# Nanobody variants against a ChsH2 zinc ribbon protein

A lysine on a target loop stands out at this largely hydrophobic site, offering a binder both its charge and its backbone. The target is a ChsH2 rubredoxin-like zinc ribbon domain-containing protein from Sulfolobaceae, possibly just one domain of it. All structures and outcomes here are computed predictions, and none is measured in an assay.

Target sequence: MNLNEIIQTYYEYFNKEKLPYIKCTNCGHVFYYPRAICPKCLSKKLLIMESKGEGEIYSETKFVNEKGQVTIVGLIKLEEGFMIYANILTNRLEDVSMNKKVKVKFKEVIKEQKFPFFTTIS

Starting nanobody: QLQLVESGGGLVQAGGSLRLSCTASGSSYYMGWFRQGPGKEREFVAYIRVYTGSTYYADSVKGRFTISRDNAKNTLYLQMNSLKSEDTAVYYCAASTSFGFPPFTVWGKGTRVTVSS

A model of the two together, with the target as the first chain:
């Protein structure tokens, strides 16, 4: 499977509200960002997996956009053992902190393409 | 850090054409053009998926504008034809450096396009 095929599969997963990740079948390494070669062992034996979309906040940064809206971006550690950098959606800024549980949610933010966001779980 | 530099803006007569360029200092997954007209909110113009080449356009520019990319020069283009006064705006190049991250986290400073009648 070449890189373009992996990226196309990721786009399809997002539109079906599924969170993909990659597992190297040679060394067992799991990672999110599309690569045609395992970044740990350099094997091309890769499998696209579906995550449960559940994890926790590893780190976060809050900033204000030009309309005064607060945006939260964080590094999320998924239960399957990979990391994703994504927007965090919340109704309350004080509810966003390290180790807070989160779940993936999908939104269409550009024409005909959904993207993963994460929301806090009460 | 990815940097985006736009060029090619200027003054042009209605019905005319203009080509904008945006040179990127690094890799990205999505590149696109946005614009902000006087007294208006920033609006989407077009984007391209870098790895697949797929292109998408706002309805207001379909058939008049063409987005393209030169992979060797890491340069994004916007060919604007049949320009109208409502196309007057500052045009911003934007990119996403993280796959799956909601789009357009890096922005250029913009290039001004003025369409006169």
């Amino acid at each position: 499977m070449n890189l373009n095929e992996i990226i196309q599969t990721y786009y399809e997963y997002f539109n079906k509200e599924k969170l993909p990740y990659i597992k190297c079948t040679n060394c067992g390494h799991v990672f999110y960002y599309p690569r045609a070669i395992c970044p740990k062992c350099l094997s091309k034996k890769l499998l696209i997996m579906e995550s449960k979309g559940e994890g926790e906040i590893y780190s976060e940064t809050k900033f204000v956009n030009e309309k005064g809206q607060v945006t939260i971006v964080g590094l999320i550690k998924l239960e399957e053992g990979f990391m994703i950098y994504a927007n965090i959606l919340t109704n309350r800024l004080e509810d966003v902190s390290m180790n807070k549980k989160v779940k993936v949610k999908f939104k269409e933010v550009i024409k005909e393409q959904k993207f993963p966001f994460f929301t806090t779980i009460s | 850090q990815l940097q985006l530099v736009e060029s090619g803006g200027g003054l042009v007569q209605a019905g005319g054409s203009l080509r904008l360029s945006c040179t990127a200092s690094g890799s990205s997954y999505y590149m696109g053009w946005f614009r902000q007209g006087p007294g208006k909110e920033r609006e989407f113009v077009a984007y391209i998926r870098v790895y697949t080449g797929s292109t998408y356009y706002a309805d207001s520019v379909k058939g008049r504008f063409t987005i393209s990319r030169d992979n060797a020069k890491n340069t994004l283009y916007l060919q604007m034809n049949s320009l109208k006064s409502e196309d007057t705006a500052v045009y911003y190049c934007a990119a996403s450096t993280s796959f799956g991250f909601p789009p357009f986290t890096v922005w250029g400073k913009g290039t001004r396009v003025t369409v006169s009648s």

Numbering runs sequentially along each chain and follows no antibody scheme. The lysine is target K111, which forms a salt bridge with binder D59 and a backbone hydrogen bond with binder Y47. Beside it, target I110 meets binder Y30, Y47, P103 and F104. Binder R49, Y51 and F99 lie along the target's N-terminal helix, while binder F101 and P102 rest on its strands. The starting nanobody is the current lead until a variant outranks it, and every mutation is in the binder.

1. R49->Y + P102->V is inferior to the starting design by the score. Binder R49 lies against target Y11 and hydrogen bonds to target Q113, while binder P102 rests on target N87 and F117. The variant cannot be placed with confidence, so its contacts are unknown, and the loss cannot be assigned to either mutation.

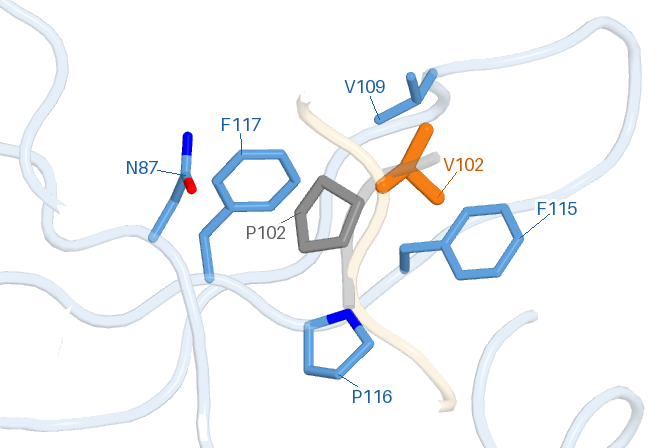
P102->V is shown with the old side chain in gray, the new one in orange, and target N87, V109, F115, P116 and F117 in blue. In every panel, a dashed line is a polar contact in that particular model; some don't hold up in repeat predictions, and the text doesn't count them.

2. Y47->E + F99->M scores about level with the start, which remains the current lead. Binder Y47 meets target I110 and K111, and binder F99 nestles among target I7, Y10, Y11, F14 and P34. The variant docks differently, with no stable partner for the glutamate and the methionine on target Y85. The tie therefore says little about whether either residue suits the original pose.

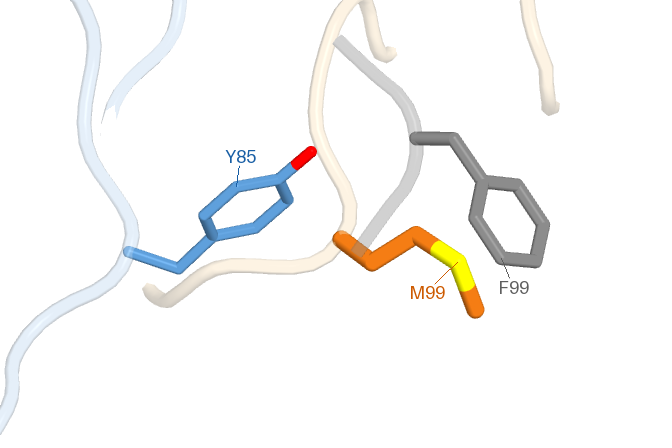
F99->M appears beside target Y85, with the old binder laid onto the new pose.

3. R49->S is inferior by the score and is set aside. Serine is probably too short to replace arginine's combination of packing on target Y11 and hydrogen bonding to target Q113, although no reliable pose is available to confirm this.

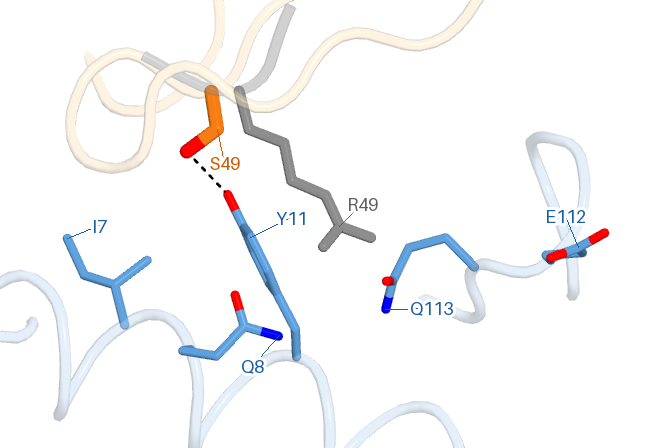
R49->S is shown among target I7, Q8, Y11, E112 and Q113.

4. By the score, P102->F is inferior to the start. The proline sits against target N87 and F117, and a rigid aromatic ring may be too bulky for that space. The variant's placement is uncertain, so crowding remains an inference.

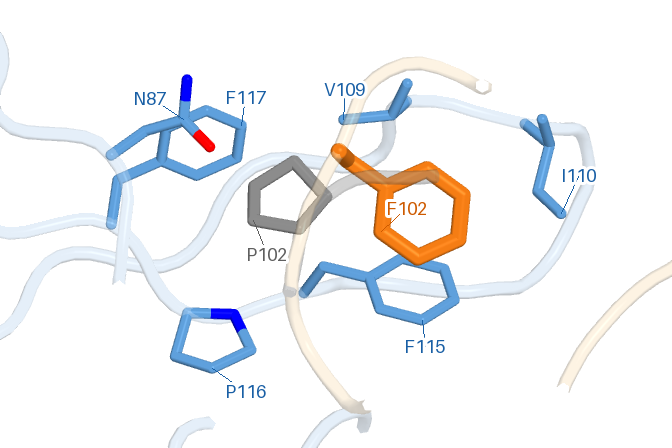
P102->F is shown with target N87, V109, I110, F115, P116 and F117.

5. Y47->L gives a design that is inferior by the score. Tyrosine covers target I110 with its ring and hydrogen bonds to the backbone of target K111. Leucine stays hydrophobic but has no side-chain group for that bond, a plausible cost, though the variant yields no trustworthy pose.

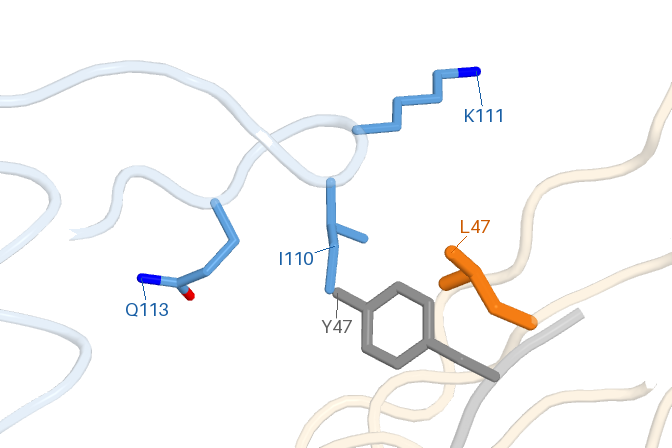
Y47->L appears next to target I110, K111 and Q113.

6. Y30->M + S98->R is far superior by the score and becomes the current lead. Binder M30 keeps the tyrosine's contacts with target Y11 and F115 but leaves target I110, while binder R98 only grazes target Y85, as the serine does. Elsewhere, binder F44 gains packing on target K111 and binder F101 on target N87. A flexible methionine may let the surfaces settle together, but this step cannot divide the credit between the mutations.

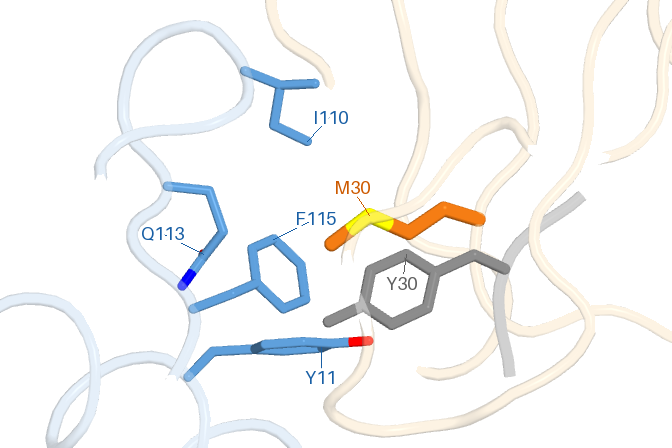
Y30->M is shown against target Y11, I110, Q113 and F115.

7. P102->M is superior by the score and is carried forward. In the preceding lead, the proline rests on target V109 and F117, whereas methionine lightly brushes these and target N87 and F115. Binder Y29 now meets target I7, and binder R98 settles onto target Y85. The light local contacts do not explain the gain. Perhaps a pliable, unbranched chain lets the loop adjust in a way that valine or phenylalanine would not.

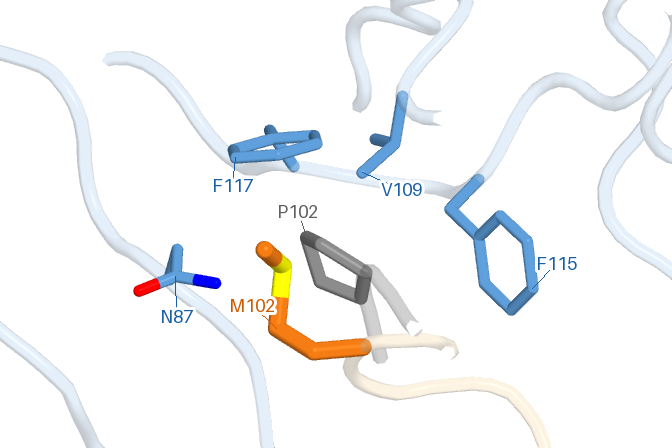
P102->M is shown among target N87, V109, F115 and F117.

8. F99->M + G100->H is far inferior to the current lead by the score. Binder M99 keeps the phenylalanine's partners and adds a hydrogen bond from its backbone to target Y11. Where glycine only skims the surface, binder H100 presses on target F14, Y32, I84 and P116 and hydrogen bonds to target Y32 and the backbone of target Y85. These added contacts do not explain the result. Losing the aromatic ring, burying a polar histidine or straining the loop could each contribute.

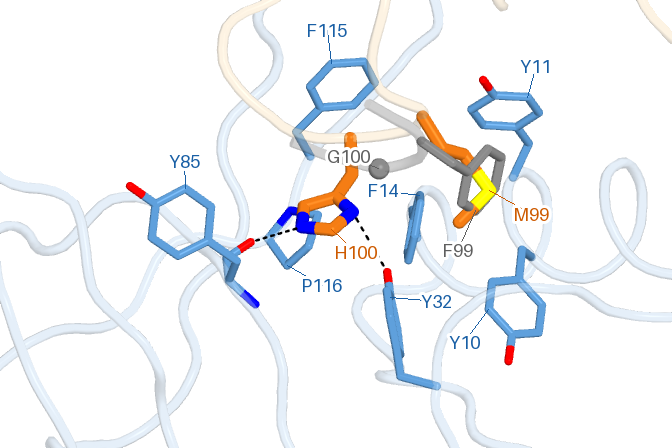
F99->M + G100->H is shown with target Y10, Y11, F14, Y32, Y85, F115 and P116.

9. With M30->G, the design is far inferior by the score. Methionine lies against target Y11 and F115, and glycine has no side chain to fill that space. An empty gap or a looser binder loop could be responsible, but the variant has no dependable pose.

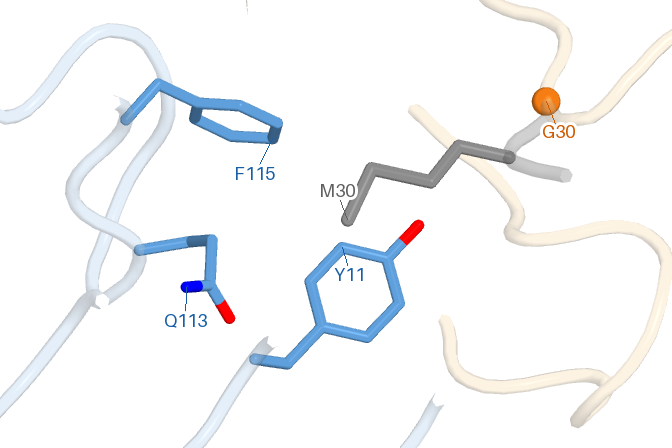
M30->G appears beside target Y11, Q113 and F115.

10. Y47->W is far inferior by the score. Tryptophan preserves both the packing on target I110 and the bond to the backbone of target K111, and it also reaches target Q113. Across the interface, however, binder Y51 loses its backbone hydrogen bond to target N4. The larger ring may tilt the nanobody enough to disturb its seat on the helix.

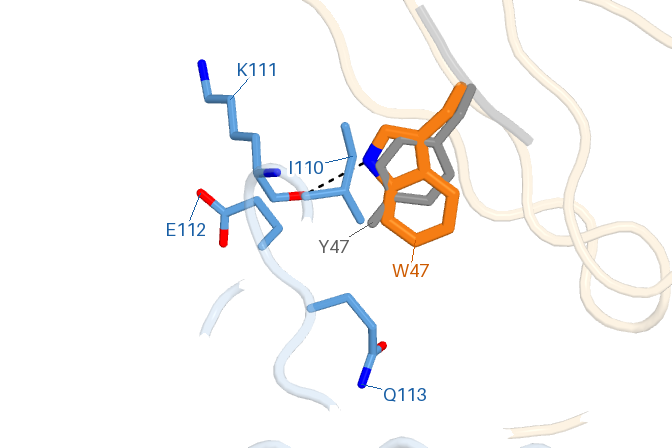
Y47->W is shown along target I110, K111, E112 and Q113.

11. The pair R98->S + P103->E proves far inferior by the score. In the current lead, binder R98 lies on target Y85, and binder P103 fits against target V109, I110 and F115. A charged glutamate would be expected to suit that hydrophobic patch poorly, but the pose is unresolved and the serine may share the blame.

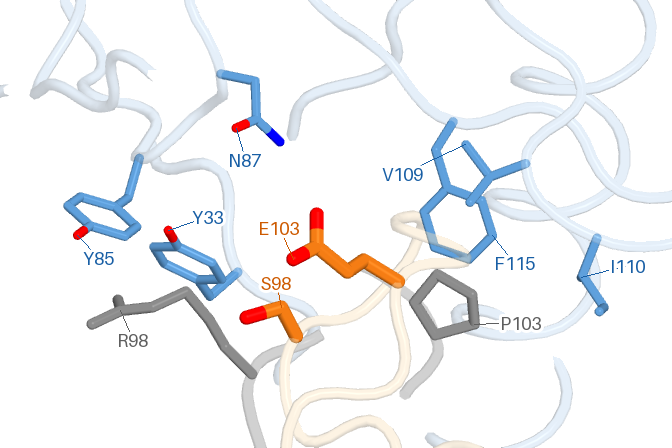
R98->S + P103->E is shown with target Y33, Y85, N87, V109, I110 and F115, the variant laid onto the earlier design's pose.

12. By the score, F99->H is far inferior. The pose shifts, and histidine leaves the pocket formed by target I7, Y10, Y11, F14 and P34 for glancing contact with target Y33 and Y85. Binder Y29 and F101 pick up target Y11 and Y10, respectively. However, binder F44 leaves target I110, binder R49 leaves target Y11, and binder Y51 loses its bond to target N4. Histidine is probably too polar for this pocket.

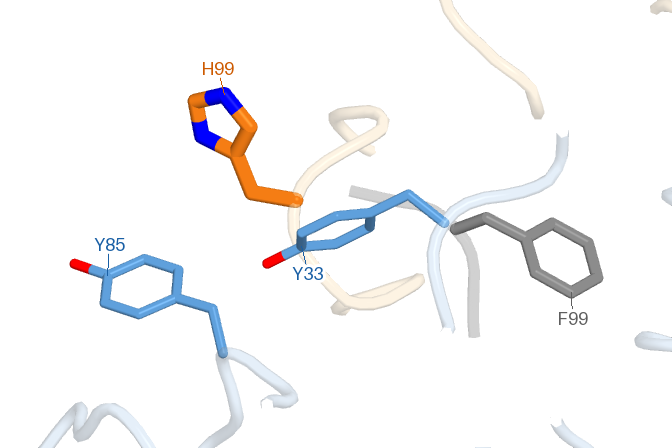
F99->H appears near target Y33 and Y85, with the old binder laid onto the new pose.

13. R49->S, now made on the current lead, is inferior by the score. Serine retains only a faint contact with target Y11 and makes no hydrogen bond to target Q113. This supports the inference from step 3 that the position needs length as well as a polar tip.

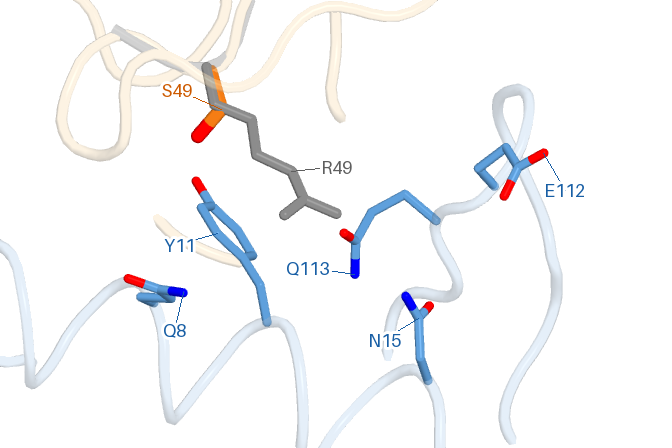
R49->S is shown with target Q8, Y11, N15, E112 and Q113.

14. Y56->I is superior by the score, and the variant takes over as the current lead. Tyrosine contacts target E112, while isoleucine lies against both target K111 and E112. Binder R49 also gains a hydrogen bond to the backbone of target E112. The compact, branched side chain may allow this target loop to sit closer.

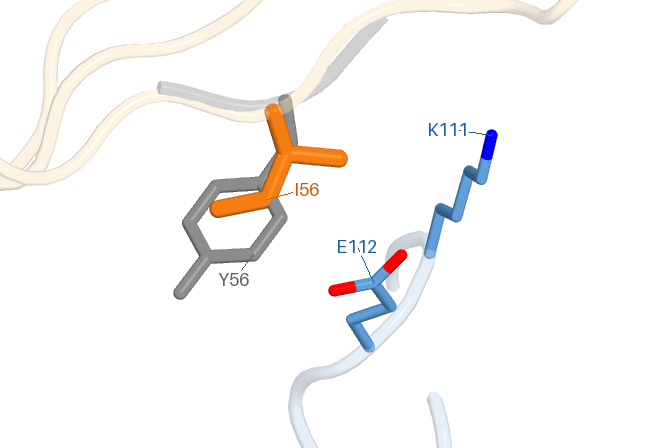
Y56->I appears beside target K111 and E112.

15. I56->Y + R98->S is far inferior by the score. Restoring tyrosine gives up that position's packing on target K111 and the bond from binder R49 to target E112, and serine makes no lasting contact in place of arginine's with target Y85. The fall is larger than the gain in step 14, which suggests that shortening binder residue 98 has a cost of its own.

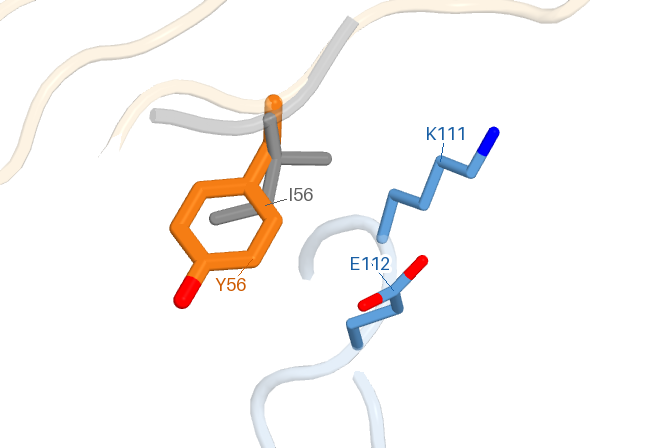
I56->Y is shown against target K111 and E112.

16. R98->Q leaves the score essentially unchanged, so the current lead keeps arginine. Glutamine lies on target Y85 as arginine does. Together with step 15, this suggests that reaching the ring matters more than carrying a positive charge.

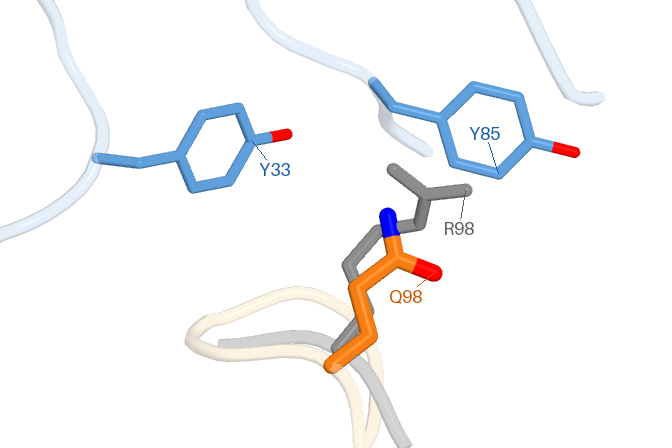
R98->Q is shown with target Y33 and Y85.

17. Y29->W comes out far inferior by the score. Tryptophan keeps the tyrosine's contact with target I7 and extends to target L3, but binder Y51 loses target L3 and binder M30 loses target Q113. The bigger ring seems to gain its contact by displacing its neighbours.

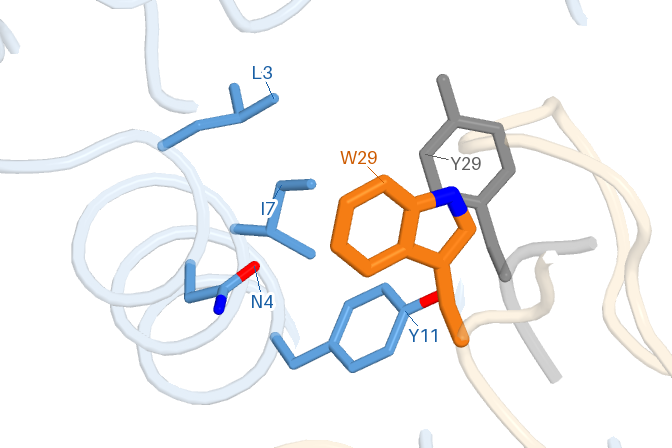
Y29->W appears among target L3, N4, I7 and Y11.

18. Y51->F is on a par with the current lead by the score and is not adopted. Phenylalanine keeps the packing on target L3 and I7 and also lies against target N4. The hydrogen bond to target N4 comes from the binder's backbone and survives, so the hydroxyl appears dispensable.

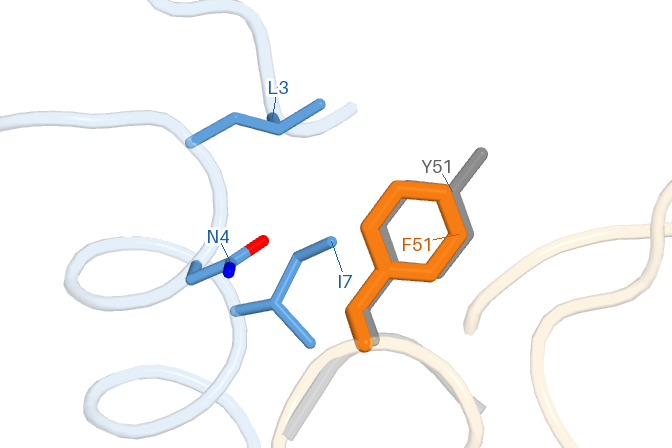
Y51->F is shown beside target L3, N4 and I7.

19. F99->L is inferior by the score. Leucine stays among target Y10, Y11, F14 and P34 but no longer reaches target I7. The binder's backbone gains hydrogen bonds to target Y32 and N87, and binder M30 meets target I110. Against that, binder F34 and F44 come off target I110, and binder Y51 comes off target L3. Leucine appears hydrophobic enough for the pocket but too small to fill it.

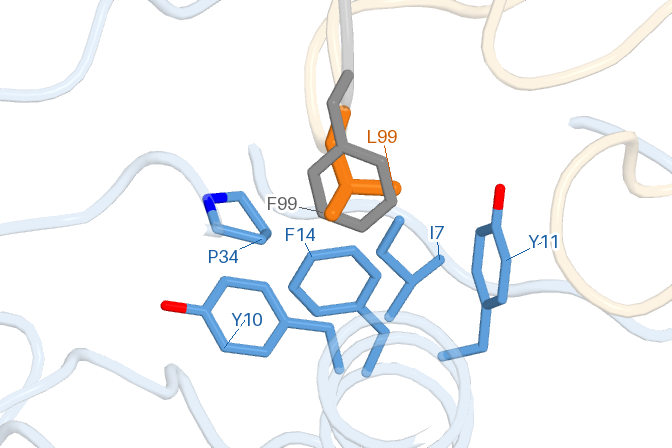
F99->L is shown among target I7, Y10, Y11, F14 and P34.

The best design overall is the lead from step 14. It carries Y30->M + Y56->I + S98->R + P102->M, is far superior to the start by the score, and has a confidently predicted interface.

Final sequence: QLQLVESGGGLVQAGGSLRLSCTASGSSYMMGWFRQGPGKEREFVAYIRVYTGSTIYADSVKGRFTISRDNAKNTLYLQMNSLKSEDTAVYYCAASTRFGFMPFTVWGKGTRVTVSS

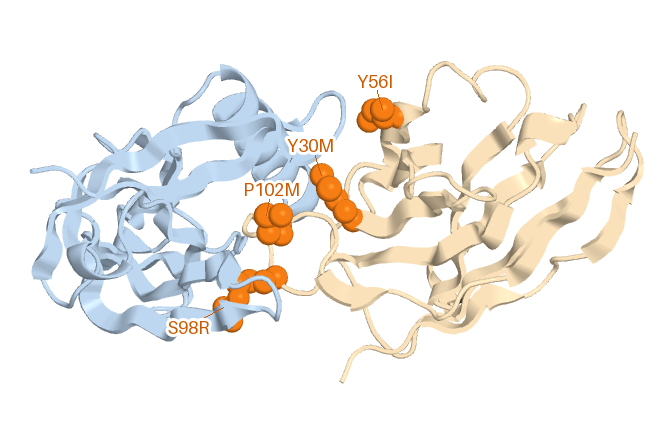
The whole final complex shows the target in pale blue and the binder in pale orange, with side chains that differ from the start as orange spheres.

The predictions favor a binder that spans the target's helix, strands and K111 loop. On the helix, they favor phenylalanine at binder position 99 for the pocket around target Y10, Y11 and F14, and arginine at 49 to link target Y11 with E112 and Q113. Binder position 51 takes tyrosine or phenylalanine. Methionine serves at 30, although its advantage over tyrosine is never isolated.

Around target I110 and K111, the favored binder keeps Y47, the D59 salt bridge and the rings of F34, F44 and F104, with a compact isoleucine at 56. Over the strands, it keeps F101 and P103, with a flexible methionine at 102 and an arginine or glutamine at 98 to reach target Y85.

The predictions disfavor tryptophan at binder positions 29 and 47, leucine at 47, phenylalanine at 102, very short residues at 30 and 49, and histidine or leucine at 99. Histidine at 100 and glutamate at 103 are suspect, though each appears only in a pair. Extra contacts at one position tend to bring no predicted benefit when they cost established contacts elsewhere.